Target, sporulation protein YabP from Bacillales: MLNRKLMEISGVLNVESFDSEEFLLETECGFLMIRGQNLHIKNLNLEQGLVAIEGLVSETAYIDGNAQSKTKGIFGKLFK

Starting nanobody, numbered sequentially along the chain: EVQLVESGGGLVQAGGSLRLSCVASGIIIANENLAWYRQPPGNERDWVATIVGDRTQYADSVKGRFTVSRDNAKNTLYLQMNSLEPEDTATYYCWDLRKKIWGQGTLVTVSS

Predicted structure:
């Protein structure tokens, strides 16, 4: 039985990077990381700031831009 | 000063192929996140395909039939459209994701 999820994200300014296991979106609220399996874009409407992603989603997290300088965690990995 | 100019549209029979071009000026295609959209007659613009770095994604309706690529030497984004269907009839636009810039569009008409 597939546990597929359609996730619609608003306030999206840019698709920074993606593959089938991870998406990084620039949003009005900061960078949003989505992790999972078999992820793909279902729809992209950046005039309205909307992205729809389909797949087996395991994690979503906002990455605070200000915390980037203090932690070097995910930002360091993503921006090296 | 940034411009995107689409070309390559025209009339084609169902089952045929076309390659659309989007020539950029004021930006370097290799460094941009870009997309193709289409607007069928009397309808809203629909997402077709996106290229970010070396990664591409396609709308379900065109997956397996359309391919996006870049030619960095010509500063051009391409959309190769194969196995065209009448439902693919639309004005096709390229779009810069970050700069929010449209081209002027190129009309594709697919006859049955």
């Amino acid at each position: 039985m597939l546990n597929r999820k359609l996730m619609e994200i608003s306030g999206v300014l840019n698709v920074e990077s993606f593959d089938s296991e991870e998406f990084l979106l620039e949003t009005e609220c900061g960078f949003l990381m989505i992790r999972g399996q078999n992820l793909h874009i279902k729809n992209l409407n950046l005039e309205q700031g909307l992205v729809a992603i389909e797949g087996l989603v395991s994690e979503t997290a906002y990455i605070d831009g200000n915390a980037q300088s203090k932690t070097k965690g995910i930002f360091g990995k993503l921006f090296k | 000063e940034v411009q995107l100019v689409e070309s390559g549209g025209g009339l084609v029979q169902a089952g045929g192929s076309l390659r659309l071009s989007c020539v950029a000026s004021g930006i370097i295609i290799a460094n941009e996140n870009l997309a193709w959209y289409r607007q069928p007659p009397g309808n809203e613009r629909d997402w077709v395909a996106t290229i970010v770095g070396d990664r591409t994604q396609y709308a379900d309706s065109v997956k397996g039939r359309f391919t996006v690529s870049r030619d960095n030497a010509k500063n051009t984004l391409y959309l190769q459209m194969n196995s065209l269907e009448p439902e693919d009839t639309a004005t096709y636009y390229c779009w810069d994701l970050r700069k929010k810039i449209w081209g002027q569009g190129t009309l594709v008409t697919v006859s049955s």

All structures and binding effects described here are computed predictions, not measurements.

## Trial 1: Position 52

The binder's Val52, in CDR2, rests against target Val15 and Phe18. True or false: Val52 to Ile is predicted to cost some binding.

Result: False; predicted binding is retained. Ile touches the same two residues, so its extra carbon apparently adds little. The starting design remains the parent sequence, the best so far and the basis for the next trial.

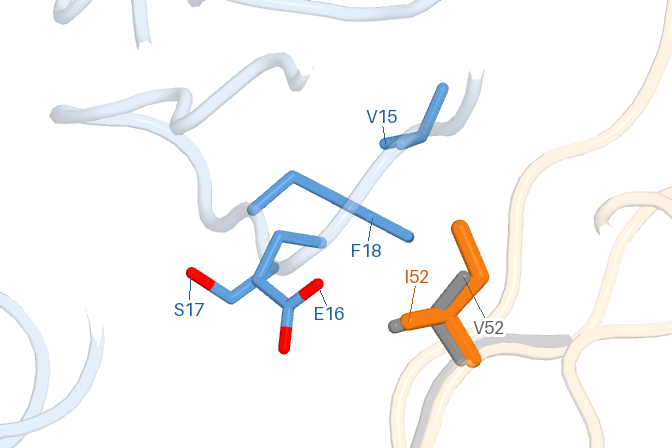
Val52 to Ile beside Val15 and Phe18, with the old side chain gray, the new one orange and target residues blue. The close-ups each come from a single predicted structure, whose polar contacts are dashed; some don't hold up in repeat predictions, and the text doesn't count them.

## Trial 2: Position 57

The binder's Gln57, in CDR2, contacts target Phe18, His40 and Ile41, and hydrogen-bonds to the Ile41 backbone. With Gln57 to Met, does the modelled hold change?

Result: Yes, it weakens, and Gln stays. Met reaches target Phe23 as well but loses the hydrogen bond, which probably matters more than the added packing.

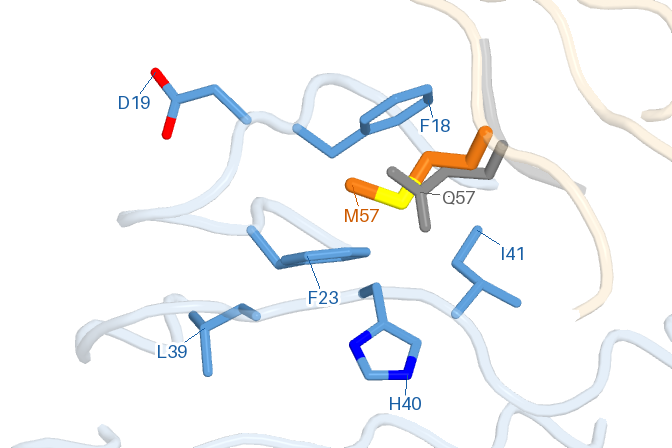
Gln57 to Met near target Phe18, Phe23, His40 and Ile41.

## Trial 3: Positions 50 and 58

In CDR2, Thr50 lies against target Leu44, while Tyr58 grazes target Ile41. Thr50 to Lys with Tyr58 to Trp: keep or toss?

Result: Toss; predicted binding worsens sharply, and no reliable complex emerges. A charged Lys may suit the hydrophobic Leu44 poorly, though Trp could also be responsible.

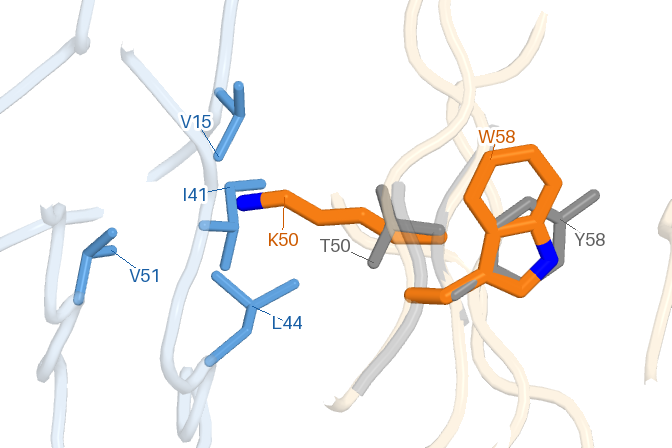
Thr50 to Lys and Tyr58 to Trp, overlaid on the parent pose near target Ile41 and Leu44.

## Trial 4: Positions 55, 57 and 97

The binder's Arg55 (CDR2) leans on target Phe18, Gln57 bonds to target Ile41, and Leu97 (CDR3) contacts target Val15 and Leu46. What is the net effect of Arg55 to Trp, Gln57 to Ile and Leu97 to Trp?

Result: A large predicted loss, so none is kept. The binding geometry becomes uncertain. Ile has no side-chain hydrogen-bonding group, and two tryptophans may crowd the interface.

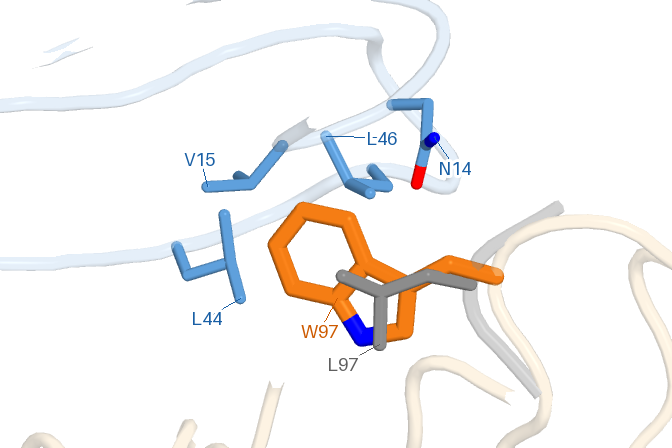
Leu97 to Trp, overlaid on the parent pose near target Val15 and Leu46.

## Trial 5: Position 55

The binder's Arg55 touches only target Phe18. True or false: Arg55 to Phe is expected to cost some binding.

Result: True; predicted binding falls, and Arg stays. Phe still meets Phe18, but the binder docks differently, suggesting that pairing these rings does not suit the original arrangement.

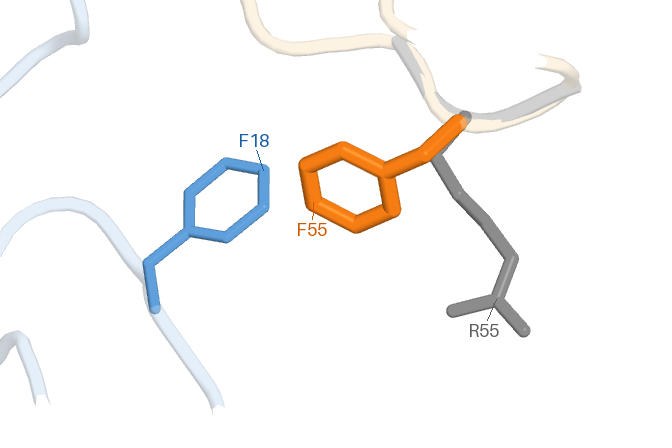
Arg55 to Phe by target Phe18, with the old binder overlaid on the new pose.

## Trial 6: Positions 33, 57 and 97

The binder's Asn33 (CDR1) hydrogen-bonds to target Asn14 and the Val15 backbone. Gln57 bonds to target Ile41, and Leu97 touches target Val15 and Leu46. Do Asn33 to Lys, Gln57 to Tyr and Leu97 to Ile change the modelled hold?

Result: Yes, it weakens greatly, and all are dropped. No dependable pose is found. The longer residues at 33 and 57 may disrupt hydrogen bonds, but no mutation can be singled out.

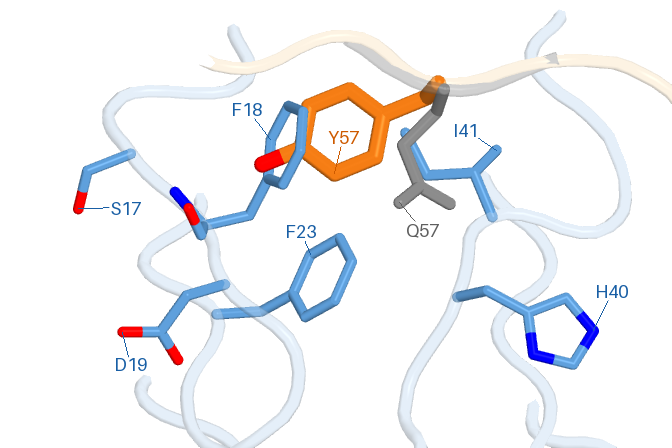
Gln57 to Tyr, overlaid on the parent pose near target Phe18, His40 and Ile41.

## Trial 7: Position 57

The binder's Gln57 sits against target Phe18 and His40 while bonding to the Ile41 backbone. Gln57 to Asp: keep or toss?

Result: Keep; predicted binding improves, and Asp57 enters the parent sequence. It makes the same contacts, so these do not explain the gain. A shorter, charged side chain may hold the hydrogen bond more firmly.

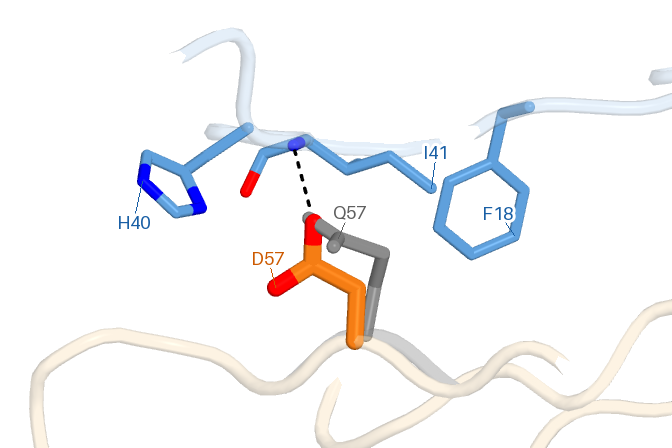
Gln57 to Asp near target Phe18, His40 and Ile41.

## Trial 8: Positions 55, 97 and 100

The binder's Arg55 now touches target Phe18 and Asp19, and Leu97 touches target Val15, Leu44 and Leu46. Lys100 (CDR3) hydrogen-bonds to the target's Leu13 backbone. What is the net effect of Arg55 to Ile, Leu97 to Phe and Lys100 to Met?

Result: A steep predicted loss; the parent sequence stands. The binder cannot be placed reliably. Losing the Lys100 bond or crowding position 97 could contribute.

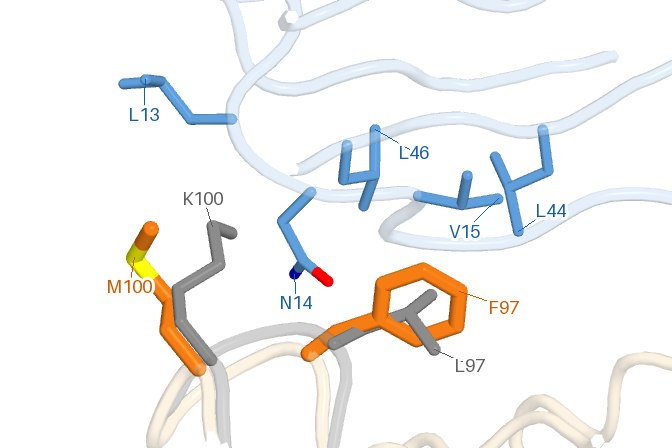
Leu97 to Phe and Lys100 to Met, overlaid on the parent pose near target Leu13, Val15 and Leu46.

## Trial 9: Positions 28, 55 and 57

The binder's Ile28 (CDR1) has no lasting target contact, Arg55 meets target Phe18 and Asp19, and Asp57 bonds to target Ile41. True or false: Ile28 to Ala, Arg55 to Lys and Asp57 to Gln together cost predicted binding.

Result: True; modelled binding declines, and none is kept. Lys loses Asp19, while Gln preserves Asp's contacts. Undoing trial 7 plausibly explains part of the decline.

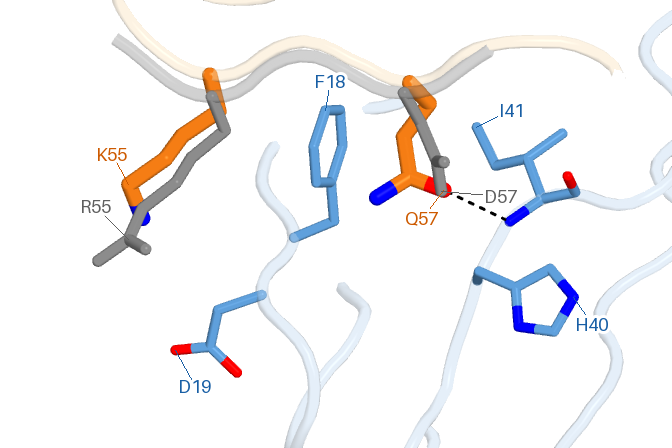
Asp57 to Gln and Arg55 to Lys near target Phe18, Asp19 and Ile41.

## Trial 10: Positions 50, 52 and 97

The binder's Thr50 touches target Leu44, Val52 touches Val15 and Phe18, and Leu97 touches Val15, Leu44 and Leu46. Do Thr50 to Met, Val52 to Ile and Leu97 to Val alter the modelled hold?

Result: Yes, it is much weaker, and all are discarded. Met trades target Leu44 for Val15, Phe18 and Ile41, Ile adds Ser17, and Val97 reaches only Asn14. The binder's Trp47 also loses target Lys42. Since Ile52 alone was neutral, lost packing at 50 and 97 is the likelier cause.

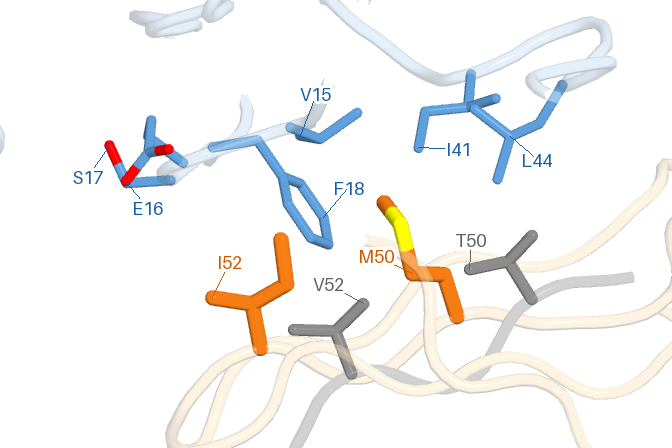
Val52 to Ile and Thr50 to Met near target Val15, Phe18, Ile41 and Leu44.

## Trial 11: Positions 50, 53 and 55

In CDR2, Thr50 contacts target Leu44, Gly53 has no stable partner, and Arg55 contacts target Phe18 and Asp19. Thr50 to Val, Gly53 to Arg and Arg55 to Gln: keep or toss?

Result: Keep; predicted binding improves, and all three join the parent sequence. Val touches both Phe18 and Leu44, and Gln retains Phe18. Arg53 forms a salt bridge and backbone hydrogen bond with target Glu16 and lies against Ser17. Hydrophobic packing and charge pairing may both help.

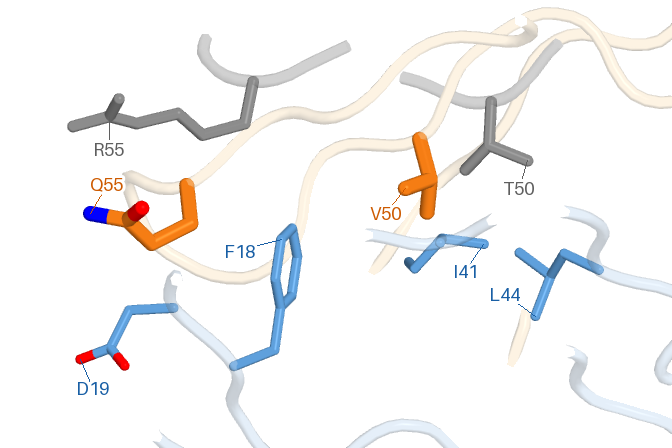
Thr50 to Val and Arg55 to Gln near target Phe18, Asp19 and Leu44.

## Trial 12: Positions 52, 53 and 57

The binder's Val52 contacts target Val15, Ser17 and Phe18, Arg53 pairs with target Glu16, and Asp57 contacts target Phe18, His40 and Ile41. What is the net effect of Val52 to Asn, Arg53 to Tyr and Asp57 to Ser?

Result: A large predicted loss, so none is adopted. Asn bonds to the Phe18 backbone, Tyr moves to target Asp19 and Phe75, and Ser keeps only Ile41. The binder's Arg53 and Arg98 salt bridges to Glu16 both vanish, and the new bonds apparently cannot compensate.

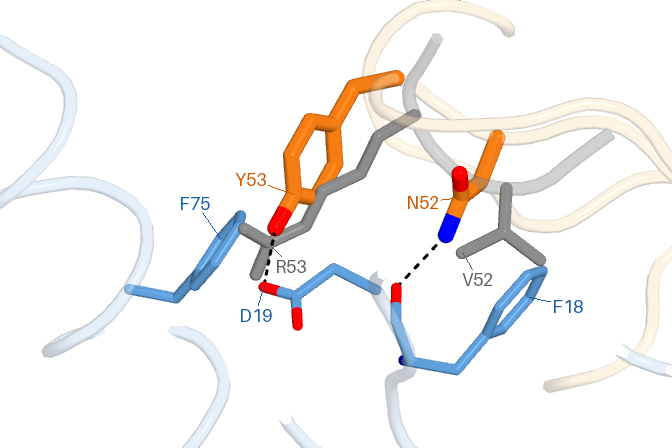
Val52 to Asn and Arg53 to Tyr near target Phe18, Asp19 and Phe75, with the old binder overlaid on the new pose.

## Trial 13: Position 58

The binder's Tyr58 only brushes target Ile41. True or false: Tyr58 to Val is predicted to cost binding.

Result: False; modelled binding is about the same, and Tyr stays. Val also skims Ile41, although the binder's Asp57 loses target His40. The ring seems to contribute little.

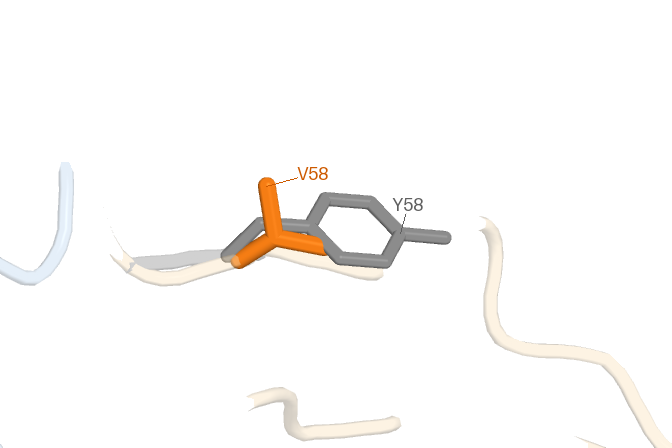
Tyr58 to Val, with no target residue close enough to draw.

## Trial 14: Positions 33 and 98

The binder's Asn33 bonds to the target's Val15 backbone, and Arg98 (CDR3) forms a salt bridge with target Glu16. Do Asn33 to Ser and Arg98 to Lys change the modelled hold?

Result: Yes, it strengthens, and both enter the parent sequence. Ser hardly reaches Val15, and Lys rests on target Asn14. With a hydrogen bond and salt bridge gone, the contacts leave this gain unexplained.

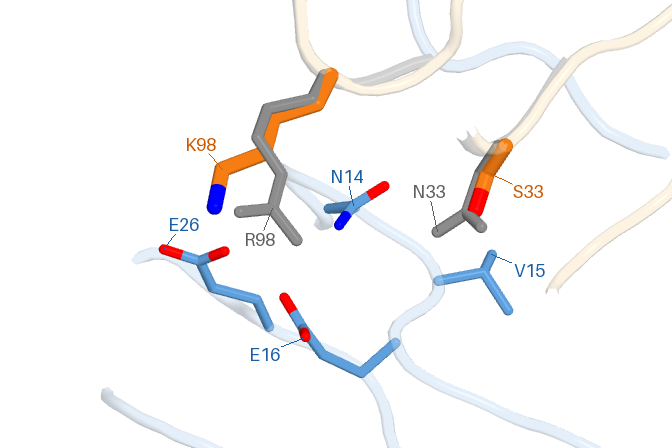
Arg98 to Lys and Asn33 to Ser near target Asn14, Val15 and Glu16.

## Trial 15: Position 95

The binder's Trp95, in CDR3, lies against target Glu47. Trp95 to Arg: keep or toss?

Result: Toss; predicted binding drops sharply, leaving no trustworthy pose. Although Arg could pair with Glu47, the broad ring probably supplies packing or loop support that a flexible chain cannot.

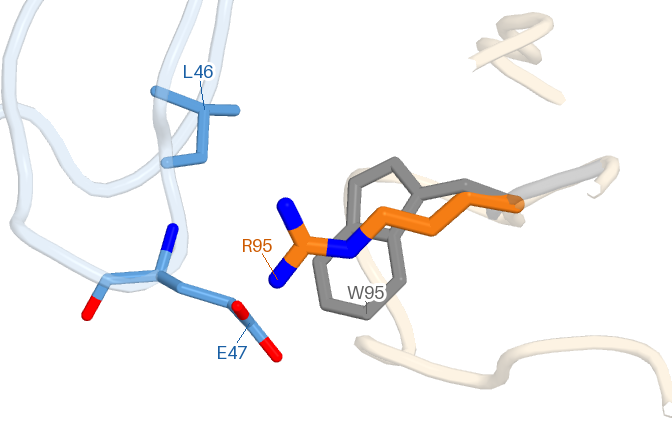
Trp95 to Arg, overlaid on the parent pose near target Leu46 and Glu47.

## Trial 16: Positions 53 and 57

The binder's Arg53 bonds to the target's Glu16 backbone and touches Ser17, while Asp57 bonds to target Ile41. What is the net effect of Arg53 to Gly and Asp57 to Gln?

Result: A predicted loss; neither is kept. Gly makes no lasting contact, while Gln matches Asp's contacts. Both reversions may contribute.

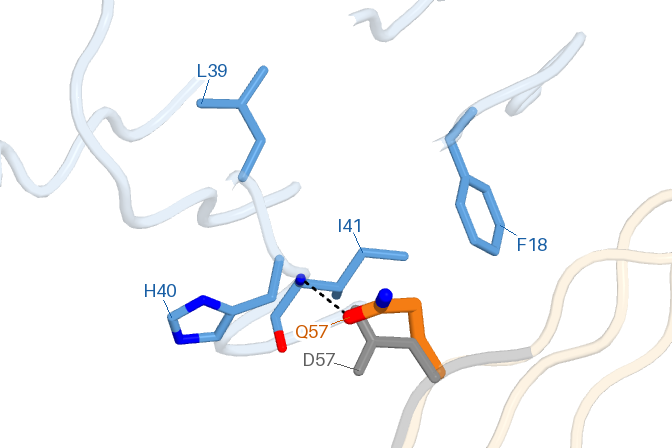
Asp57 to Gln near target Phe18, His40 and Ile41.

## Trial 17: Positions 52, 54 and 99

The binder's Val52 touches target Val15 and Phe18, while Asp54 (CDR2) and Lys99 (CDR3) lack steady partners. True or false: Val52 to Ile, Asp54 to Ser and Lys99 to Arg cost predicted binding.

Result: False; predicted binding is retained, and the parent sequence stands. Ile keeps Val's contacts and the other two remain unengaged, which may explain the tie, although Leu97 loses target Val15 and Lys98 loses target Asn14.

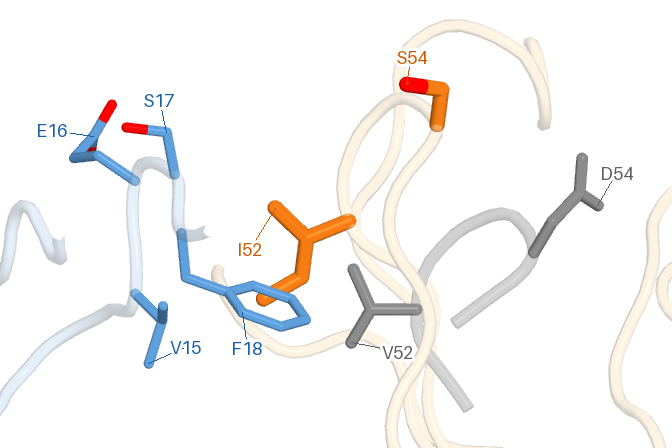
Val52 to Ile and Asp54 to Ser near target Val15 and Phe18.

## What the predictions favor

The best design, from trial 14, is predicted to bind far better than the start, with a confidently modelled interface. It carries Ser33, Val50, Arg53, Gln55, Asp57 and Lys98.

Final sequence: EVQLVESGGGLVQAGGSLRLSCVASGIIIANESLAWYRQPPGNERDWVAVIVRDQTDYADSVKGRFTVSRDNAKNTLYLQMNSLEPEDTATYYCWDLKKKIWGQGTLVTVSS

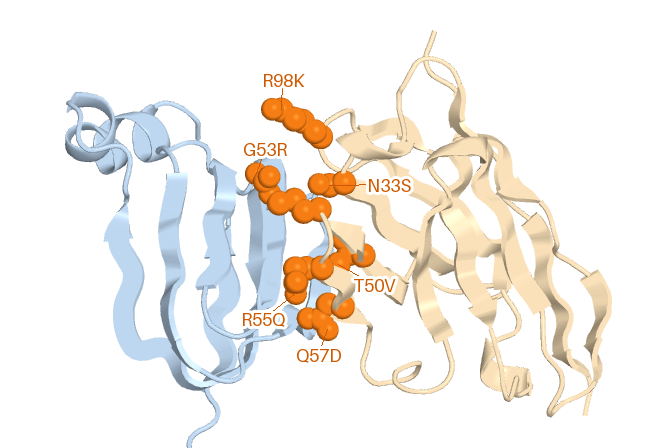
The final complex, with the target pale blue, the binder pale orange and mutated side chains as orange spheres.

The predictions favor modest hydrophobic side chains against target Val15, Phe18, Leu44 and Leu46: Val at binder position 50, Val or Ile at 52, and Leu at 97. They favor polar residues that bond to the target's backbone, with Asp57 at Ile41, Arg53 at Glu16 and Lys100 at Leu13. Trp95 is preferred against target Glu47.

The untested framework contacts also carry the modelled interface: Trp47 on target Ile41 through Leu44, Tyr37 at Leu44, Asp60 at Lys42 and Trp102 at Glu47.

The predictions disfavor Met57, Phe55 and Arg95 individually. Long residues at 50 and replacements for Leu97 also fare poorly, though they appear only in combinations.